Substitutions in a nanobody designed against a Micromonosporaceae DUF2795 domain-containing protein

The starting design was a 123-residue nanobody (VHH) with no well-defined position on its target, a DUF2795 domain-containing protein from Micromonosporaceae. All structures and outcomes here are model predictions, and none was measured in an experiment.

Target sequence, possibly one domain of the protein: MDTVTRSELVDHIEFAFATGAVTKADLLAAAAASNARPQVVVAVQQLPDQTFATVRDLWRHLADMPIGG

Starting nanobody: QVQLQESGGGLVQAGGSLRLSCTTSGFIFSLHAMSWFRQAPGEEREFVGAISLKYGITDYADSVKGRFTISRDNAKNTFYLQMNSLKTEDTAVYYCAAYLRYPSDNTEEVDYWGQGTQVTVSS

Backbone model:
Amino acid sequence: MDTVTRSELVDHIEFAFATGAVTKADLLAAAAASNARPQVVVAVQQLPDQTFATVRDLWRHLADMPIGG
Amino acid sequence: QVQLQESGGGLVQAGGSLRLSCTTSGFIFSLHAMSWFRQAPGEEREFVGAISLKYGITDYADSVKGRFTISRDNAKNTFYLQMNSLKTEDTAVYYCAAYLRYPSDNTEEVDYWGQGTQVTVSS
Repeated sequence: MDTVTRSELVDHIEFAFATGAVTKADLLAAAAASNARPQVVVAVQQLPDQTFATVRDLWRHLADMPIGG
Repeated sequence: QVQLQESGGGLVQAGGSLRLSCTTSGFIFSLHAMSWFRQAPGEEREFVGAISLKYGITDYADSVKGRFTISRDNAKNTFYLQMNSLKTEDTAVYYCAAYLRYPSDNTEEVDYWGQGTQVTVSS
């Protein structure tokens, strides 16, 4: 199974934060809108159902996700 | 490959303001984000704030939110840290940092560091 990296995740969902804090649903929508691989969508699905203020708030929930390239 | 140079540090009284600059040069097209860190004597480097280069999304540590503002001047390849309402606790060496991938508060994920500029806030 191909590994999702933090760099790949950010590429697909960072733009969702341009309008402010986002929910998990907003991140899923952003991943879909950017045509993210299914593995990226799965990674977003494992996030808790809460509001995230910035992309930095994600990493405590994705501790095992490698940084990437 | 990328060079970062901070300037604008100095001595300022509590309640005062100071603007730091970080001039970037070299292979800057590959950068994803820029951030500011600071380090007080005997402490680890602490995240201060960041700006995403593609969308201009800014982010700040709670200790500085509302007092510090990051901005950029693309024509000069320069990023700024405007520091208002300074406190003695803000005394530190301030570093600009650059990222190829994404901003983080983890110093190990920074790709390029500047040399630092001293800010001293006196009471």

Residues are numbered sequentially along each chain, without an antibody numbering scheme. Each trial was made on the best design so far, called the parent, and compared with it.

1. R101L and E109S, both in CDR3, together lowered predicted affinity. They traded a positive charge for a hydrophobic side chain and a negative charge for a small polar one. Neither design could be placed reliably on the target, so contacts offered no explanation, and the starting design remained the parent.

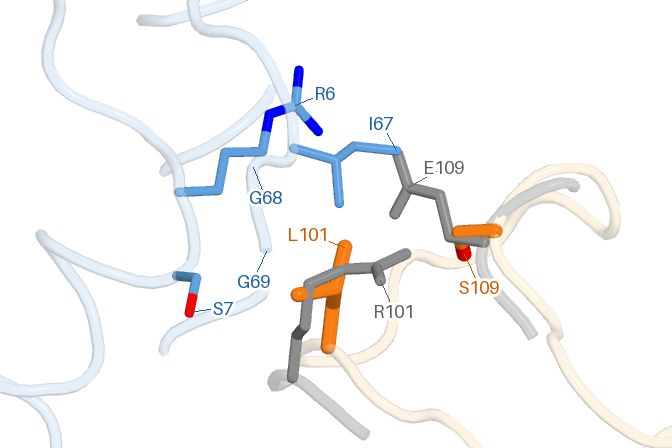
R101L and E109S with target R6, S7, I67, G68 and G69; in close-ups, old side chains are gray, new ones orange and target residues blue. Here and below, any dashes link polar atoms that lie close in one sampled model; only those that persist from model to model count as bonds in the text.

2. Y102W, in CDR3, underperformed the parent in silico and was dropped. Tryptophan kept the position aromatic but added bulk and removed the hydroxyl. With the binding mode uncertain before and after, the loss could not be traced to an interaction.

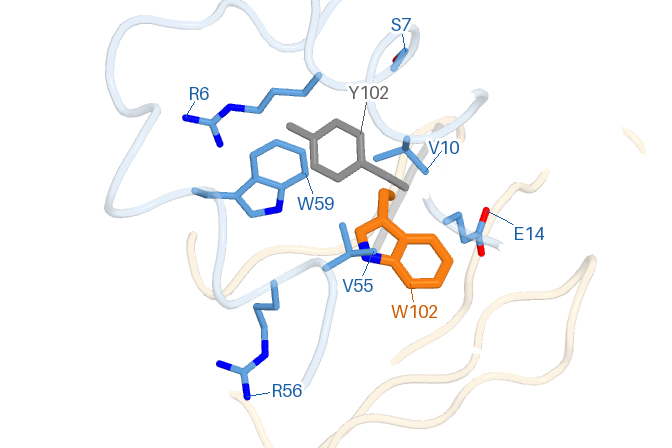
Y102W with target residues including R6, V10 and W59.

3. D59H in CDR2, paired with R101Y in CDR3, was predicted to weaken binding. Both substitutions replaced a charged side chain with an aromatic one. The nanobody still had no settled orientation, the two effects could not be separated, and the pair was discarded.

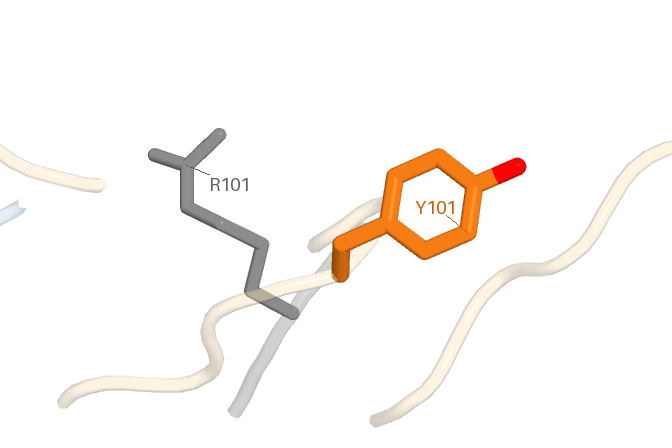
R101Y, with the old binder laid onto the new pose and no target residue near enough to draw.

4. With S104Q in CDR3, predicted affinity fell. Glutamine can reach farther than serine for a hydrogen bond, but neither version gave a dependable complex in which to look for one. Serine stayed.

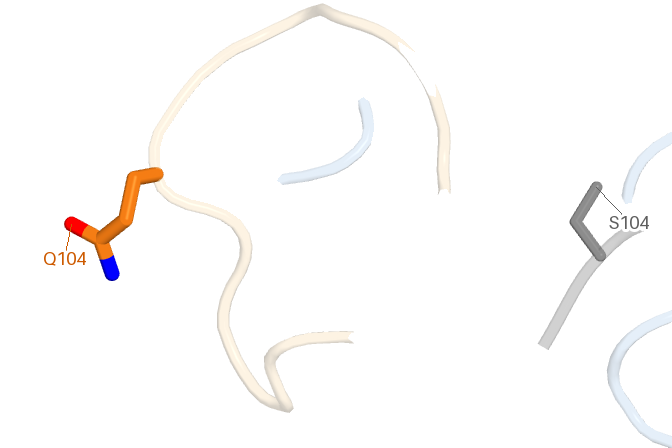
S104Q, with the old binder superimposed on the new pose and no target residue within drawing range.

5. H32R in CDR1 and I57Y in CDR2 jointly underperformed in silico. Both enlarged their side chains, and arginine brought a positive charge. The placement remained too uncertain to explain the result, and neither was kept.

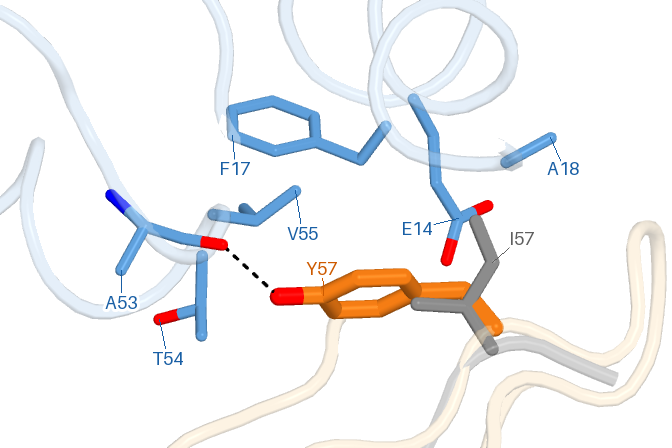
I57Y with target residues including E14, F17, A18 and V55.

6. Y102I was predicted to weaken binding. It exchanged the CDR3 tyrosine's ring and hydroxyl for a branched aliphatic group. There was again no trustworthy interface to interpret, and the parent stood.

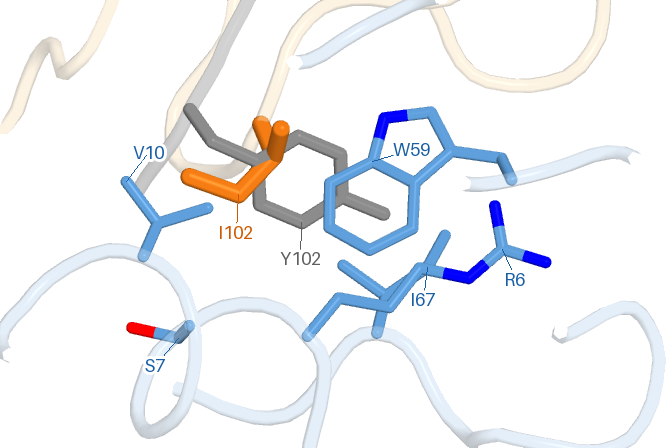
Y102I with target R6, S7, V10, W59 and I67.

7. P103Y, in CDR3, raised predicted affinity and was carried forward. The nanobody now took up a defined position, with Y103 lying against target R56 and its backbone hydrogen bonding to target W59. An aromatic ring is a good partner for arginine's long side chain and flat, charged tip. Removing proline also frees the backbone and restores its amide hydrogen, so both the side chain and the loop's geometry may have contributed.

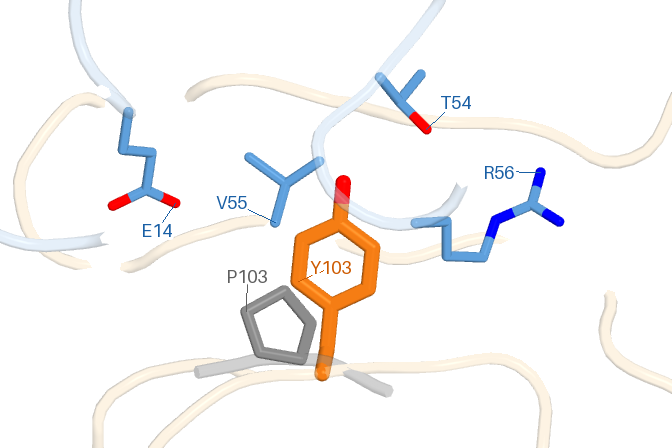
P103Y with target E14, T54, V55 and R56.

8. R101Y, this time alone, outperformed the parent in silico and was kept. The arginine had touched only target G69, whereas tyrosine also reached S7 and I67. A broad, neutral ring plausibly suited the target's isoleucine and glycine tail better. Elsewhere, binder I57 gained contact with target F15 and binder Y103 with target V55, although binder S52 lost its hydrogen bond to target E14. The same substitution had been part of the losing pair in trial 3, where both D59H and the earlier parent could have masked its value.

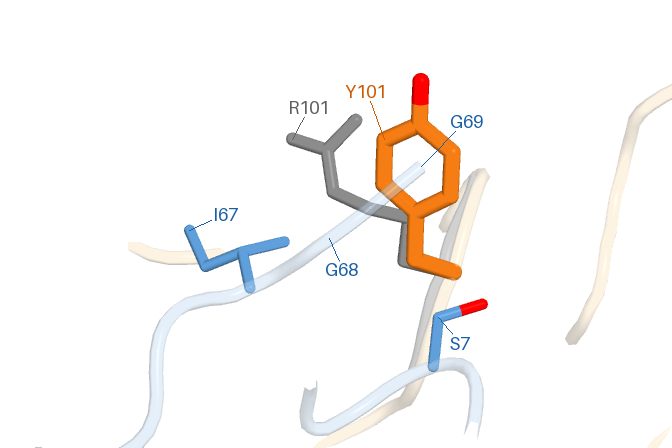
R101Y with target S7, I67, G68 and G69.

9. After I57T in CDR2, predicted affinity fell, and the parent was retained. Isoleucine had covered E14, F15, F17 and A18 on a helical stretch of the target, but threonine reached only A18. The hydrogen bond from binder S52 to target E14 returned, and binder Y55 and Y102 gained contacts with target E14 and V10, respectively. Those gains apparently did not make up for putting a small polar residue against a largely hydrophobic patch.

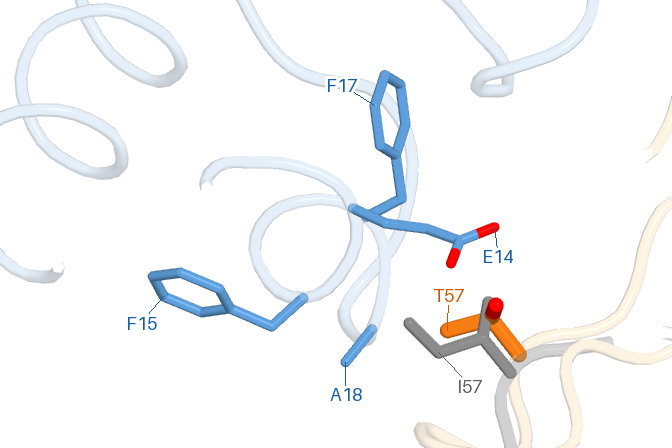
I57T with target E14, F15, F17 and A18.

10. I57V was predicted to strengthen binding and gave the next parent. Valine let go of target E14 and F15 but held on to F17 and A18. Binder S52 recovered its hydrogen bond to target E14, and binder H32 and Y102 both settled against target V10. Valine is about the size of threonine, with a methyl in place of the hydroxyl. The comparison suggested that this position did best when small enough to allow the S52 bond, yet nonpolar enough to stay against target F17.

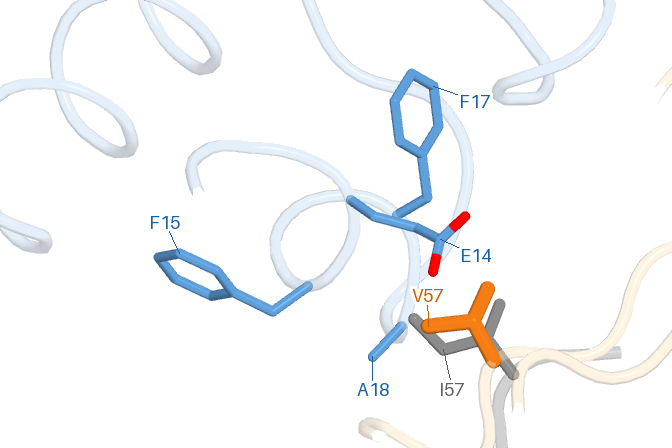
I57V with target E14, F15, F17 and A18.

11. Y102I, retried on this parent, left predicted affinity about unchanged and was not adopted. Isoleucine preserved the packing against target R6, V10 and W59, but lost tyrosine's hydrogen bond to R6 and its contact with I67. Binder E109 picked up target I67, while binder H32 lost target V10. Hydrophobic coverage therefore seemed to matter more here than the hydroxyl, although the same exchange had been unfavorable in the starting design.

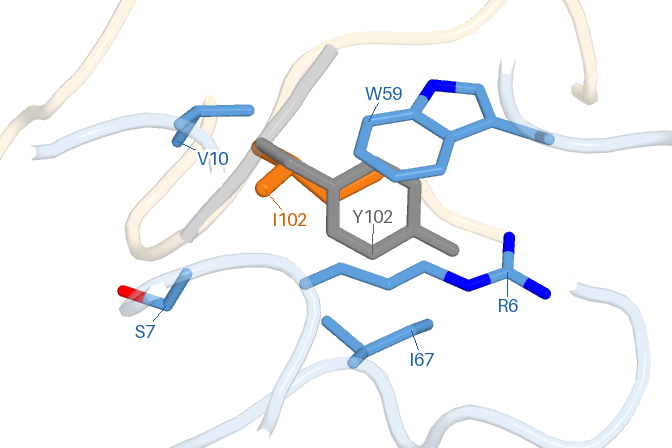
Y102I beside target R6, S7, V10, W59 and I67.

12. S52H in CDR2, combined with S104F in CDR3, sharply lowered predicted affinity and was discarded. In the parent, S52 had hydrogen bonded to target E14, while S104 only grazed target R56 and W59. The variant could no longer be placed with confidence. Either bulky replacement might have crowded the interface, but this trial could not show which.

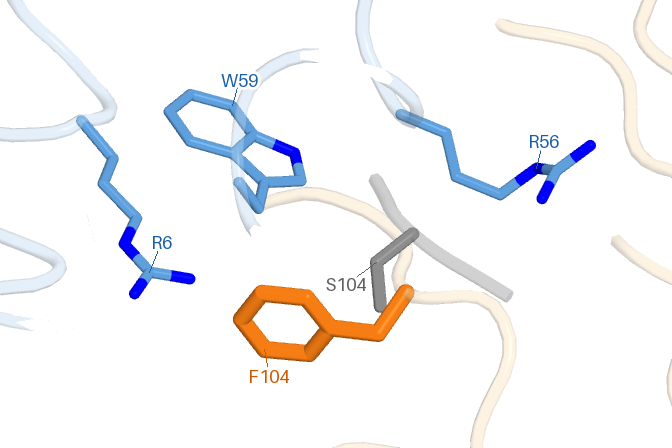
S104F with target R6, R56 and W59.

13. Y103I underperformed by a wide margin in silico, so tyrosine stayed. Isoleucine still touched target R56 and kept the backbone hydrogen bond to target W59, but it no longer reached V55, and neighboring binder Y102 lost target V10. The backbone bond was evidently not enough. The ring probably supplied a broad packing surface and helped seat the adjacent part of CDR3.

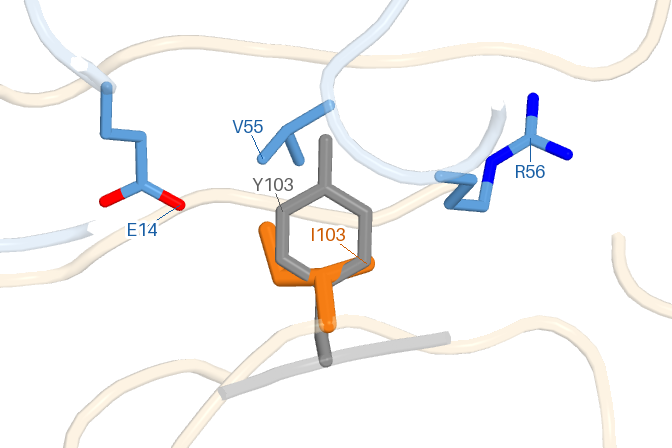
Y103I with target E14, V55 and R56.

14. V57I and Y101W together were predicted to weaken binding, and neither was kept. Isoleucine added contact with target E14, while the binder lost the S52 hydrogen bond to that glutamate and the H32 contact with target V10, reversing gains from trial 10. Tryptophan retained target S7, I67 and G69 but missed G68, which Y101 touched in this parent. Either increase in size could have contributed to the decline.

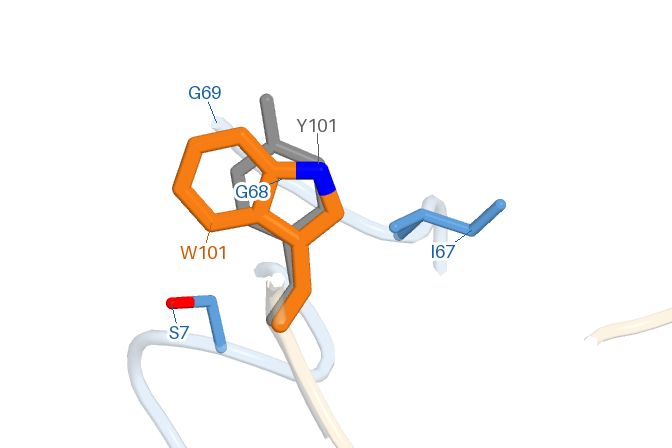
Y101W with target S7, I67, G68 and G69.

15. With Y103K, predicted affinity fell steeply, and the parent was unchanged. Tyrosine had rested on target V55 and R56, with its backbone bonded to W59, whereas the lysine variant had no reliable binding mode. Losing the ring was a likely cause, as with isoleucine, and a positive charge beside target R56 may have added repulsion.

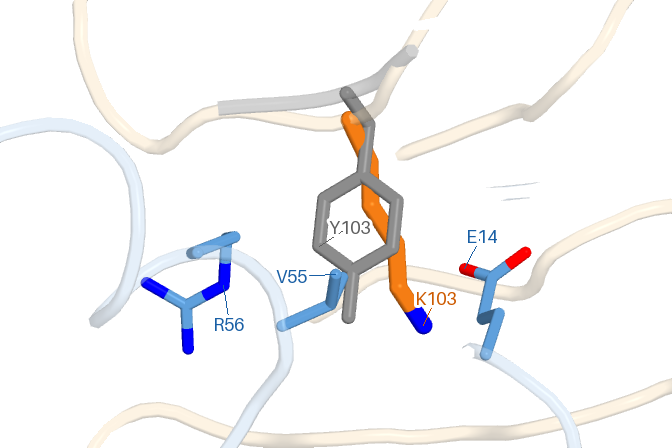
Y103K with target E14, V55 and R56.

16. M34I in CDR1 and Y99F in CDR3 together outperformed the parent in silico, and both were carried forward. Neither position made a consistent contact with the target before or after, so contacts did not explain the gain. Replacing a flexible methionine and removing a hydroxyl might have improved the nanobody's own packing around its loops, but neither substitution was tried alone.

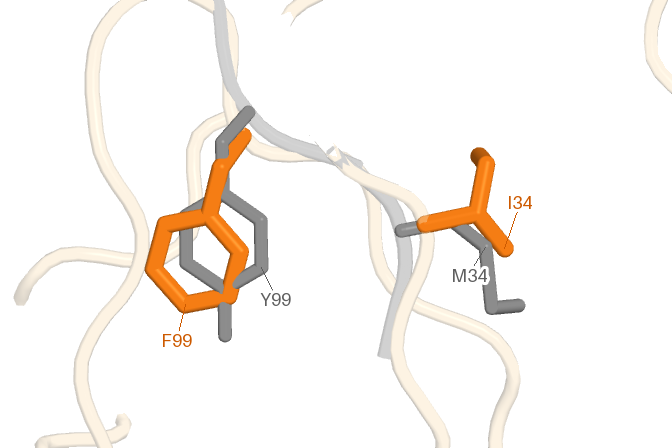
M34I and Y99F, with no target residue close enough to be drawn.

17. Y101M lowered predicted affinity and was set aside. Methionine touched target I67, G68 and G69, as tyrosine did in this parent, and reached S7 as well, so no lost contact accounted for the result. Tyrosine may have offered a better shape than flexible methionine or arginine, without the bulk of tryptophan.

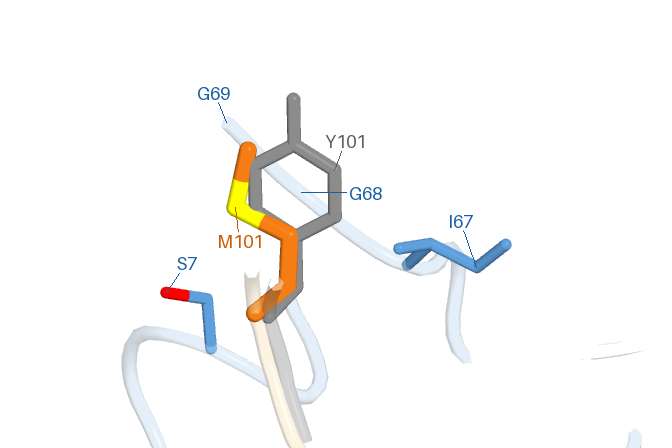
Y101M with target S7, I67, G68 and G69.

The best design came from trial 16 and carried M34I, I57V, Y99F, R101Y and P103Y. It far outperformed the starting nanobody in silico and had a confidently predicted interface.

Final nanobody: QVQLQESGGGLVQAGGSLRLSCTTSGFIFSLHAISWFRQAPGEEREFVGAISLKYGVTDYADSVKGRFTISRDNAKNTFYLQMNSLKTEDTAVYYCAAFLYYYSDNTEEVDYWGQGTQVTVSS

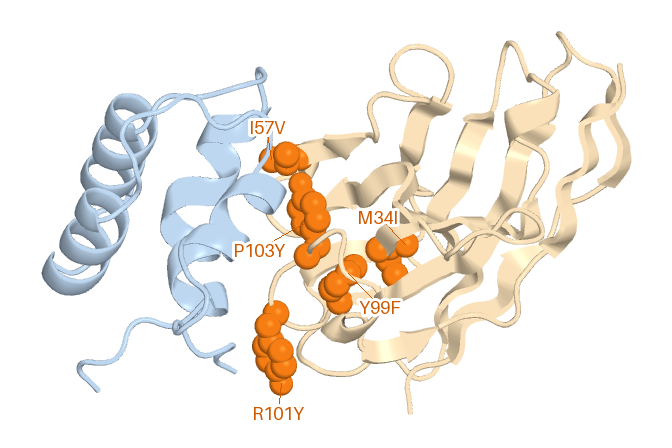
The whole final complex, with the target pale blue, the binder pale orange and the side chains that differ from the start as orange spheres.

Against this target, the predictions favored a run of CDR3 tyrosines. The case was clearest for Y103, which lay on target V55 and R56 and bonded through its backbone to W59. Binder Y101 covered the target's tail from I67 to G69. Binder Y102 hydrogen bonded to target R6 and packed against R6, V10, W59 and I67, though isoleucine did about as well there once the pose was established. In CDR2, a small hydrophobic valine at 57 best suited target F17 and A18. Away from the contact surface, the predictions favored binder I34 and F99 as a pair.

Polar partners completed the modelled interface. Binder H32 and S52 hydrogen bonded to target E14, and binder K54 formed a salt bridge with target D11. Binder Y55 bonded to the backbone of that aspartate and rested on target F15. Target R56 formed salt bridges with binder D59 and D105 and touched framework F47, with D59 also bonding to target T54, while target R6 paired with binder E109. None of these binder residues was changed alone, so their individual worth remained unknown.

The predictions argued most strongly against isoleucine or lysine at binder position 103, and against the bulky pair S52H and S104F. They also disfavored proline at 103, polar threonine or larger isoleucine at 57, and flexible arginine or methionine at 101.